Target, an AlpA family phage regulatory protein from Antarcticimicrobium luteum: MHPAHPHKDSLVRVSTLVEMLQRSRASIYRDINRGVFPKPLKLGNSSRWRLAEVEAYIECCAEDRDHD

Starting design, a minibinder of 89 residues: SMNDVEFFAEMLKVTKESLKLVNEGKFEEAKKAFLKEVDIDIAFAEEQAEGDESMKRLYSLYKQGKKAMKEGSPEIRNILKQIVKIMSN

Here is the predicted structure of the unmutated complex.
């Protein structure tokens, strides 16, 4: 058995962002193109993000909530 | 070549341009702009629709938009507005 363990350098796809953020693909694409969400690494026809970048984004959102 | 993020931005750009042209009464220009890539837009939305309500809705709206543009339907303005709302919100 070969369990997969996410690492900070793991690359995640849009479908993983949907699960992690509980947001629609359209809203995620919109925020990326508006510069609100980190730009992807471009791998041919697909987009990937480092897991650490996504986690940092989530932490920034938590900080903004705490200051509201 | 465009990835999914870039293609989504291009879809929105073209749809906004088409809506602007419709609002200006330039219907043949709007039709030409929209129909030029609409089949690719439909395929993109369909490919990403499984398990995602926003992409399912876009798939349906782009199909309706294609039909409305070809028929000259008065519903085209509302269809384009709904697409822009989903893609901009």
């Amino acid at each position: 058995m070969h369990p997969a363990h996410p690492h900070k350098d793991s690359l995640v796809r849009v479908s993983t962002l949907v699960e992690m953020l509980q947001r629609s693909r359209a809203s995620i694409y919109r925020d990326i193109n508006r510069g609100v969400f980190p730009k992807p690494l471009k791998l041919g026809n697909s987009s990937r993000w480092r897991l650490a970048e996504v986690e940092a984004y989530i932490e920034c959102c938590a900080e903004d909530r705490d200051h509201d | 070549s465009m990835n999914d993020v870039e293609f989504f931005a291009e879809m929105l750009k073209v749809t906004k341009e088409s809506l602007k042209l419709v609002n200006e009464g330039k219907f043949e220009e709007a039709k030409k702009a929209f129909l030029k890539e609409v089949d690719i837009d439909i395929a993109f939305a369909e490919e990403q629709a499984e398990g995602d309500e926003s992409m399912k809705r876009l798939y349906s709206l782009y199909k309706q938009g294609k039909k409305a543009m070809k028929e000259g339907s008065p519903e085209i303005r509302n269809i384009l507005k709904q697409i822009v709302k989903i893609m901009s919100n």

The site on the target included a helical surface bearing Arg25, Ala26, Tyr29, Arg30, Ile32, Asn33 and Arg34. Strands contributed Lys42, Ser46 and Ser47, and loops supplied Ser24, Pro40, Gly44, Asn45 and Trp49. All structures and binding outcomes described here were computed, and none was measured. The starting design, which served as the first running best, could not be placed on the target with confidence.

## Round 1: N3E and F8I

Set against the running best, the N3E/F8I variant was predicted to bind more weakly. It added a negative charge to the binder's N-terminal loop and replaced an aromatic ring in helix 1 with a branched aliphatic group. Neither design had a reliable pose, so contacts could not explain the difference.

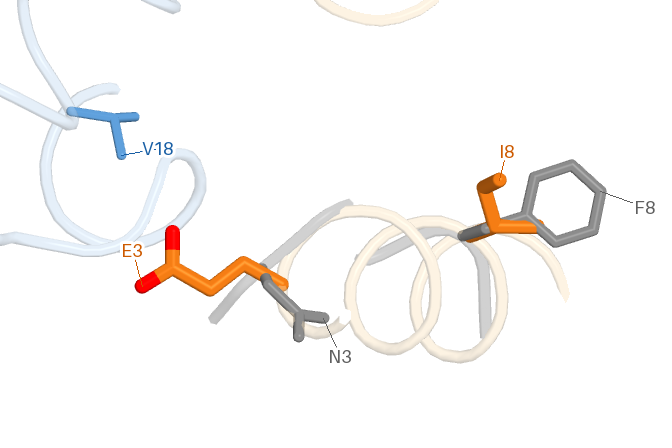
N3E and F8I near target Val18, with the old binder laid onto the new pose; in the close-ups, old side chains are gray, new ones orange and target residues blue. Dashes in these pictures mark polar contacts in a single prediction; a bond that most other predictions lack is treated as absent in the text.

## Round 2: M55N

There was reason to expect that M55N weakened binding. A flexible, nonpolar side chain in binder helix 3 became a short amide less suited to a helix. The binding mode remained uncertain, and the mutation was dropped.

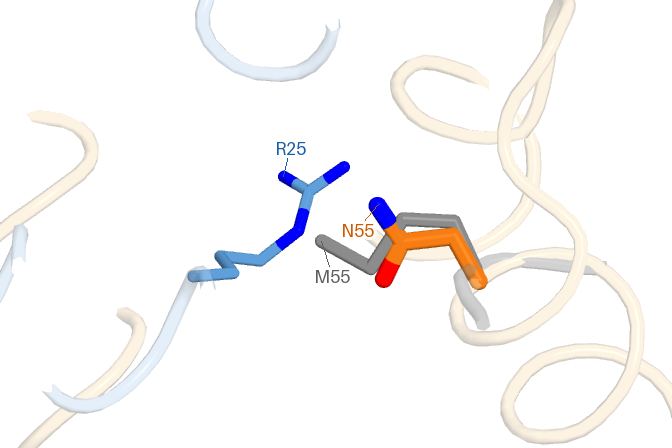
M55N near target Arg25, with the old binder laid onto the new pose.

## Round 3: D4Y and E6W

Relative to the running best, D4Y with E6W made the predicted interaction weaker. Both exchanged an acid in binder helix 1 for a bulky aromatic group. With the pose still unsettled, the starting design was retained.

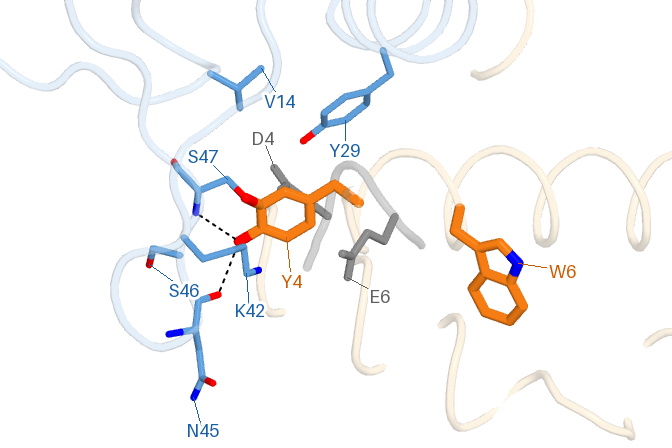
D4Y and E6W with target Val14, Tyr29, Lys42, Asn45, Ser46 and Ser47.

## Round 4: F7M and E47S

The F7M/E47S variant was predicted to bind more tightly, and it became the running best. The binder now took a definite pose, although neither Met7 in helix 1 nor Ser47 in helix 2 kept steady contact with the target. The benefit may have come through the arrangement of the binder's own helices, and could not be assigned to either mutation.

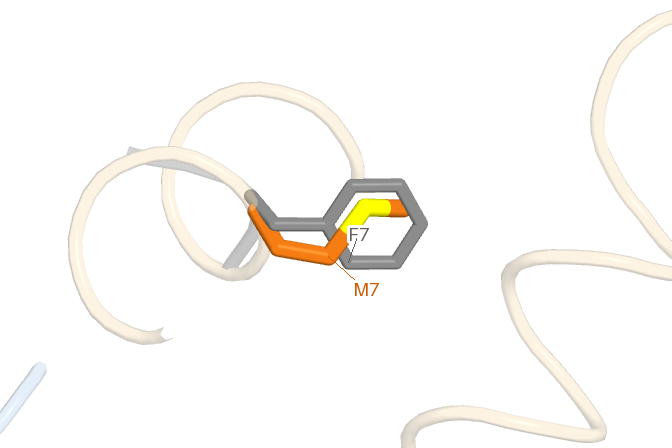
F7M, with no target residue close enough to be drawn.

## Round 5: F8N and Q48E

Weaker binding was expected from F8N with Q48E, and the pose became unreliable. Binder Phe8 had packed against target Ala26 and Tyr29, while binder Gln48 had hydrogen-bonded to Arg25 and Tyr29 and rested against Arg25. Asparagine offers little of a ring's nonpolar surface. Glutamate might have paired with the arginine, but it lacks the hydrogen-bond donor of glutamine. Either change could have been responsible.

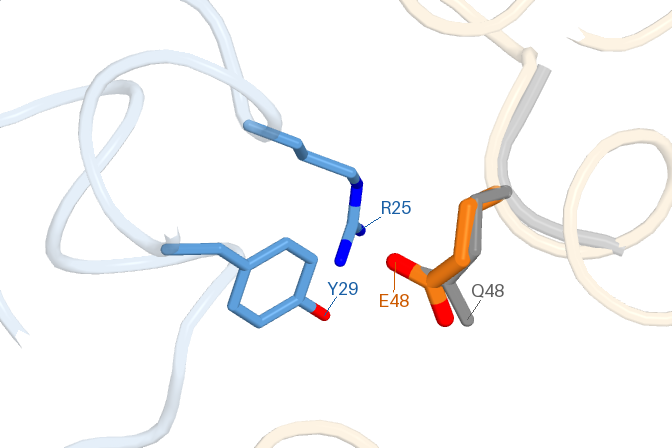
Q48E with target Arg25 and Tyr29, the variant laid onto the earlier design's pose.

## Round 6: S1Y and Q48Y

Relative to the running best, S1Y with Q48Y left the predicted interaction about the same, and the pair was not kept. Binder Ser1 had hydrogen-bonded to target Asn45, whereas Tyr1 lay against Gly44 and bonded to its backbone. Binder Tyr48 still packed on target Arg25 but lost the glutamine's hydrogen bonds. Elsewhere, binder Asp4 gained a salt bridge to Arg25, and binder Val5 lost its packing on Trp49. Gains and losses may have roughly cancelled.

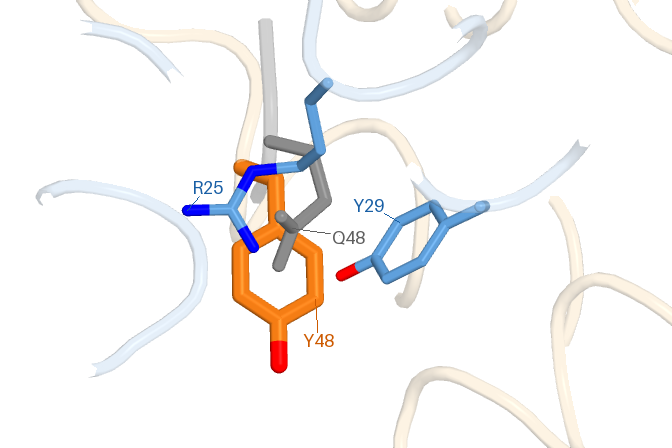
Q48Y with target Arg25 and Tyr29.

## Round 7: N3T

The N3T variant bound more tightly than the running best in the prediction, and replaced it. In the binder's N-terminal loop, Asn3 had packed against target Asn45 and Ser46 and hydrogen-bonded to Ser47. Thr3 preserved these contacts and also packed on Lys42. Threonine carries a methyl group beside its hydroxyl, which plausibly suited a spot offering both polar partners and the hydrocarbon stem of a lysine.

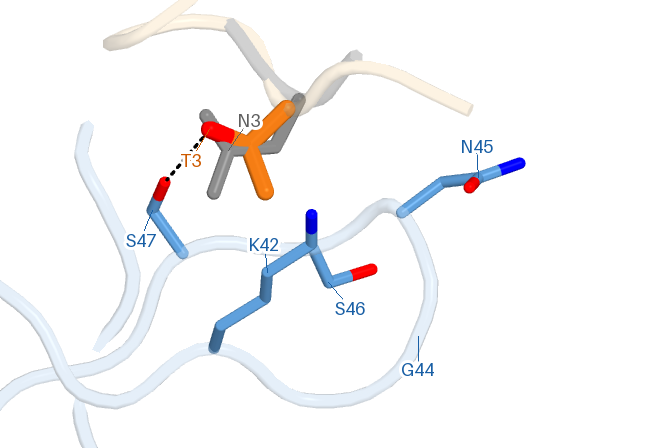
N3T with target Lys42, Gly44, Asn45, Ser46 and Ser47.

## Round 8: F8H and I86L

There was reason to expect much weaker binding from F8H with I86L, and no dependable pose survived. Binder Ile86, in helix 4, had only grazed target Ala26, whereas Phe8 had packed on Ala26 and Tyr29. The smaller, more polar histidine ring was therefore the likelier cause. Isoleucine and asparagine at position 8 had also appeared in poorer variants, though each replacement came with a second mutation.

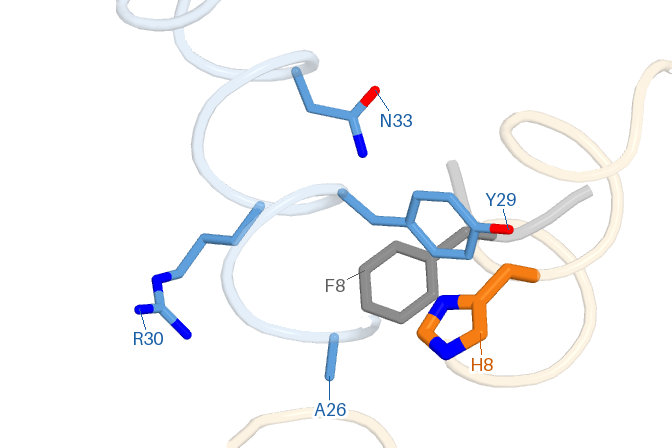
F8H with target Ala26, Tyr29, Arg30 and Asn33.

## Round 9: E6Q

Relative to the running best, E6Q weakened the modelled interaction. Binder Glu6 had packed against target Lys42 and formed a salt bridge with it, while Gln6 hardly reached the lysine. Binder Val5 also lost its packing on target Pro40, and binder Ser54 its hydrogen bond to Ser24. Because glutamine is nearly the same size as glutamate, this single mutation suggested that the negative charge mattered.

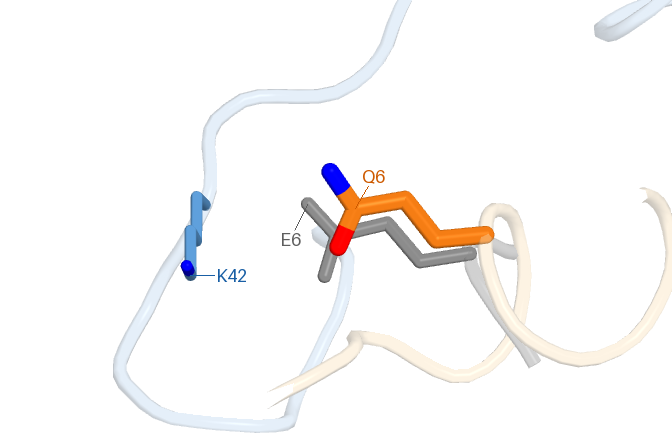
E6Q with target Lys42.

## Round 10: L12A and I83L

The L12A/I83L variant was predicted to be the tighter binder and was carried forward. Neither position, in binder helices 1 and 4, steadily touched the target before or after. Binder Asp52 and Ser54 even lost their contacts with target Ser24. The interface did not account for the gain, which may have reflected repacking within the binder.

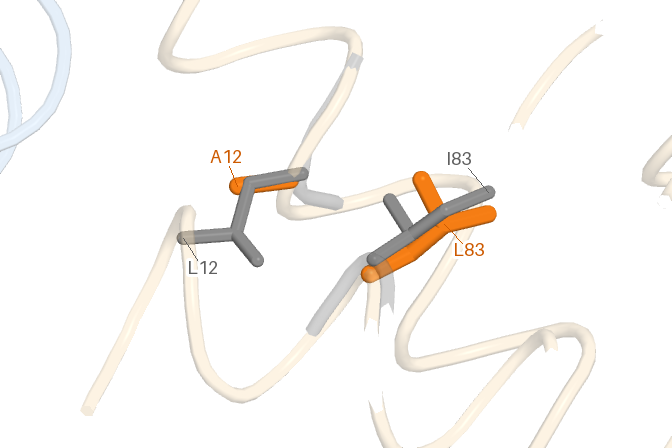
L12A and I83L, with no target residue close enough to be drawn.

## Round 11: V5A and Q48D

V5A with Q48D was expected to weaken binding greatly, and it left the pose in doubt. Binder Val5 had nestled among target Tyr29, Ile32, Pro40 and Trp49, a nonpolar patch that alanine would fill poorly. Aspartate, shorter than Gln48, might also have fallen short of that residue's hydrogen-bond partners, target Arg25 and Tyr29. The two effects could not be separated.

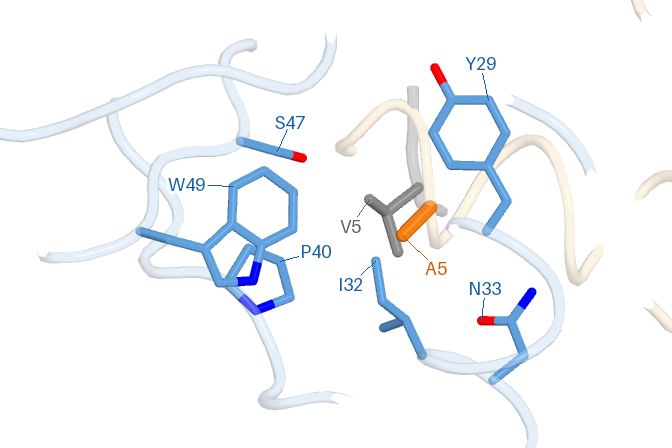
V5A with target Tyr29, Ile32, Asn33, Pro40, Ser47 and Trp49, the variant laid onto the earlier design's pose.

## Round 12: I40E

Relative to the running best, I40E made the computed interaction weaker. This position in binder helix 2 had no lasting target contact in either form. Putting a charge in place of a hydrophobic group may have disturbed the binder's own packing.

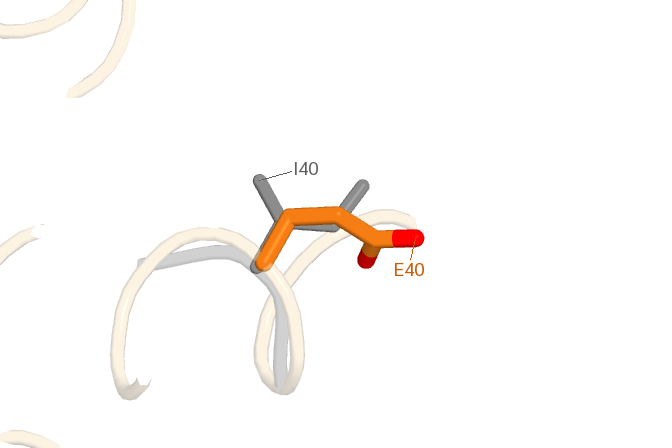
I40E, with no target residue close enough to be drawn.

## Round 13: N89D

The N89D variant was predicted to bind less tightly than the running best. The binder's terminal Asn89 had brushed target Arg30, and Asp89 instead used its backbone to hydrogen-bond to Arg34. The added acid formed no salt bridge with either arginine, and the contacts left the decline unexplained.

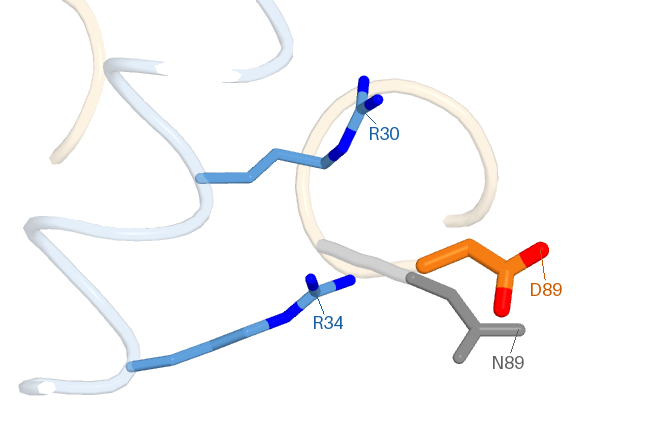
N89D with target Arg30 and Arg34.

## Round 14: A9N and I86W

There was reason to expect that A9N with I86W made binding far weaker. Binder Asn9 packed on target Asn33, which Ala9 had only skimmed. Binder Trp86 packed on target Ala26, but the backbone hydrogen bond from Ile86 to Arg30 was gone.

Other contacts shifted too. Binder Asp4 left target Tyr29 and hydrogen-bonded to the backbones of Asn45 and Ser47, binder Thr3 lost its packing on Ser46, and binder Asp52 gained a salt bridge to Arg25. The larger side chains may have pushed the binder into a poorer fit for which the new contacts did not compensate.

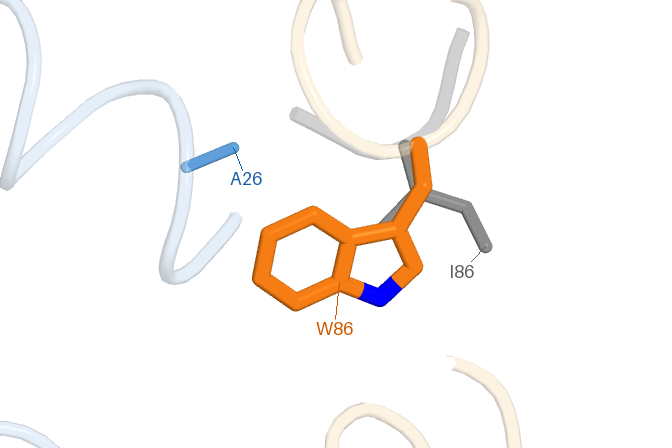
I86W with target Ala26, the old binder laid onto the new pose.

## Round 15: S88V

Relative to the running best, S88V strengthened the predicted interaction, and it was kept. Near the end of binder helix 4, serine and valine alike made only glancing contact with target Arg30 and Arg34. A nonpolar group may have sat better beside the arginine stems, but no new contact confirmed this.

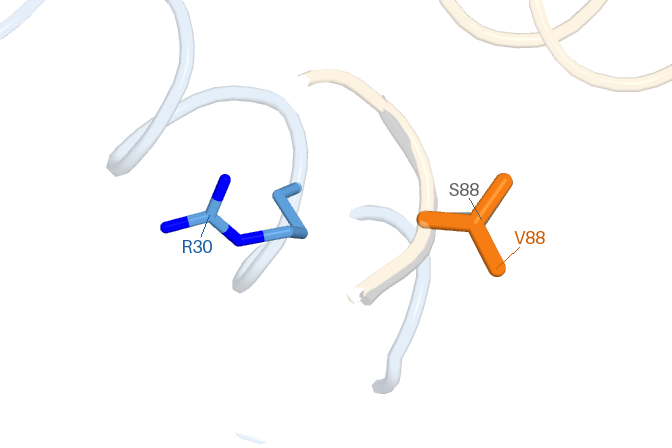
S88V with target Arg30.

## Round 16: E10R and A45L

The E10R/A45L variant was predicted to bind more tightly and became the running best. The charge reversal in binder helix 1 and the larger hydrophobic group in helix 2 both lay out of steady contact with the target. Elsewhere, binder Met55 gained packing on target Tyr29, while binder Gln48 lost its hydrogen bond to that residue. A small repositioning may have helped, though neither mutation could be credited alone.

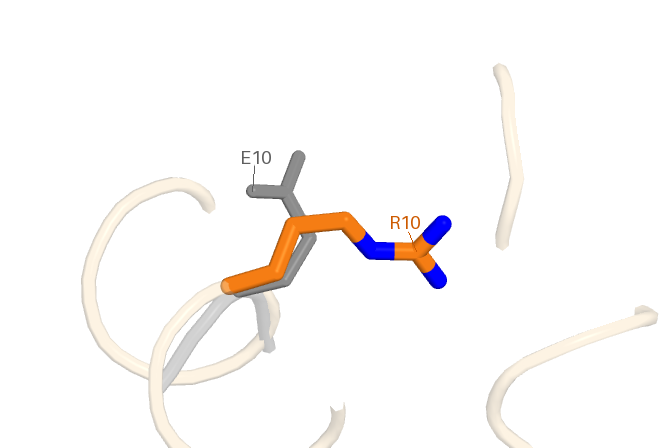
E10R, with no target residue close enough to be drawn.

## The resulting design

The best design overall carried N3T, F7M, E10R, L12A, A45L, E47S, I83L and S88V. It had a confidently modelled interface and was predicted to bind far better than the start.

Final sequence: SMTDVEMFARMAKVTKESLKLVNEGKFEEAKKAFLKEVDIDIAFLESQAEGDESMKRLYSLYKQGKKAMKEGSPEIRNILKQLVKIMVN

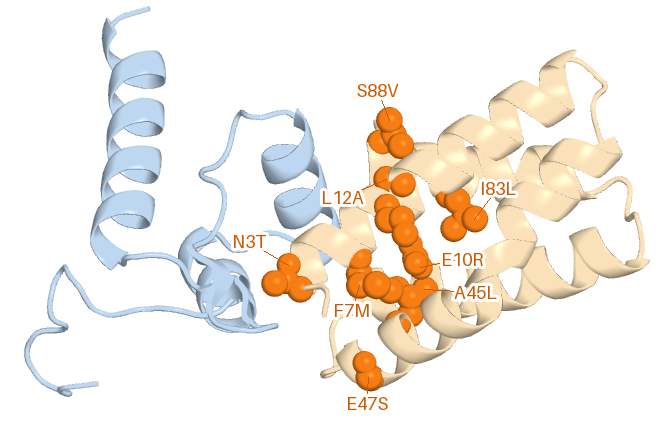
The whole final complex, with the target pale blue, the binder pale orange and side chains that differ from the start as orange spheres.

## What the target wanted

The predictions favored a binder whose N-terminal segment carried much of the interface. Binder Val5 supplied a branched nonpolar group for target Tyr29, Ile32, Pro40 and Trp49, and Phe8 a nonpolar ring for Ala26 and Tyr29. Around them, binder Asp4 hydrogen-bonded to target Tyr29 and Ser47, and the backbone of Ser1 to Lys42. Single mutations supported a threonine at position 3, against target Lys42, Asn45 and Ser46, and a negative charge at position 6, opposite Lys42.

A second group of binder residues, Gln48, Asp52 and Met55, met target Arg25, with the methionine also packing on Tyr29. Binder Ser54 bonded to the backbone of Ala26, and the backbone of Ile86 to Arg30. Valine was preferred to serine at position 88.

The predictions disfavored neutralizing binder Glu6, putting asparagine at 55, and placing acids at 40 or 89. On the less certain evidence of paired mutations, they also argued against shrinking Val5, replacing Phe8, putting aromatics at 4 and 6, making 48 acidic, or enlarging 9 and 86. Most retained mutations made little or no target contact, which suggested that the helices supporting the interface deserved as much attention as the contacts themselves.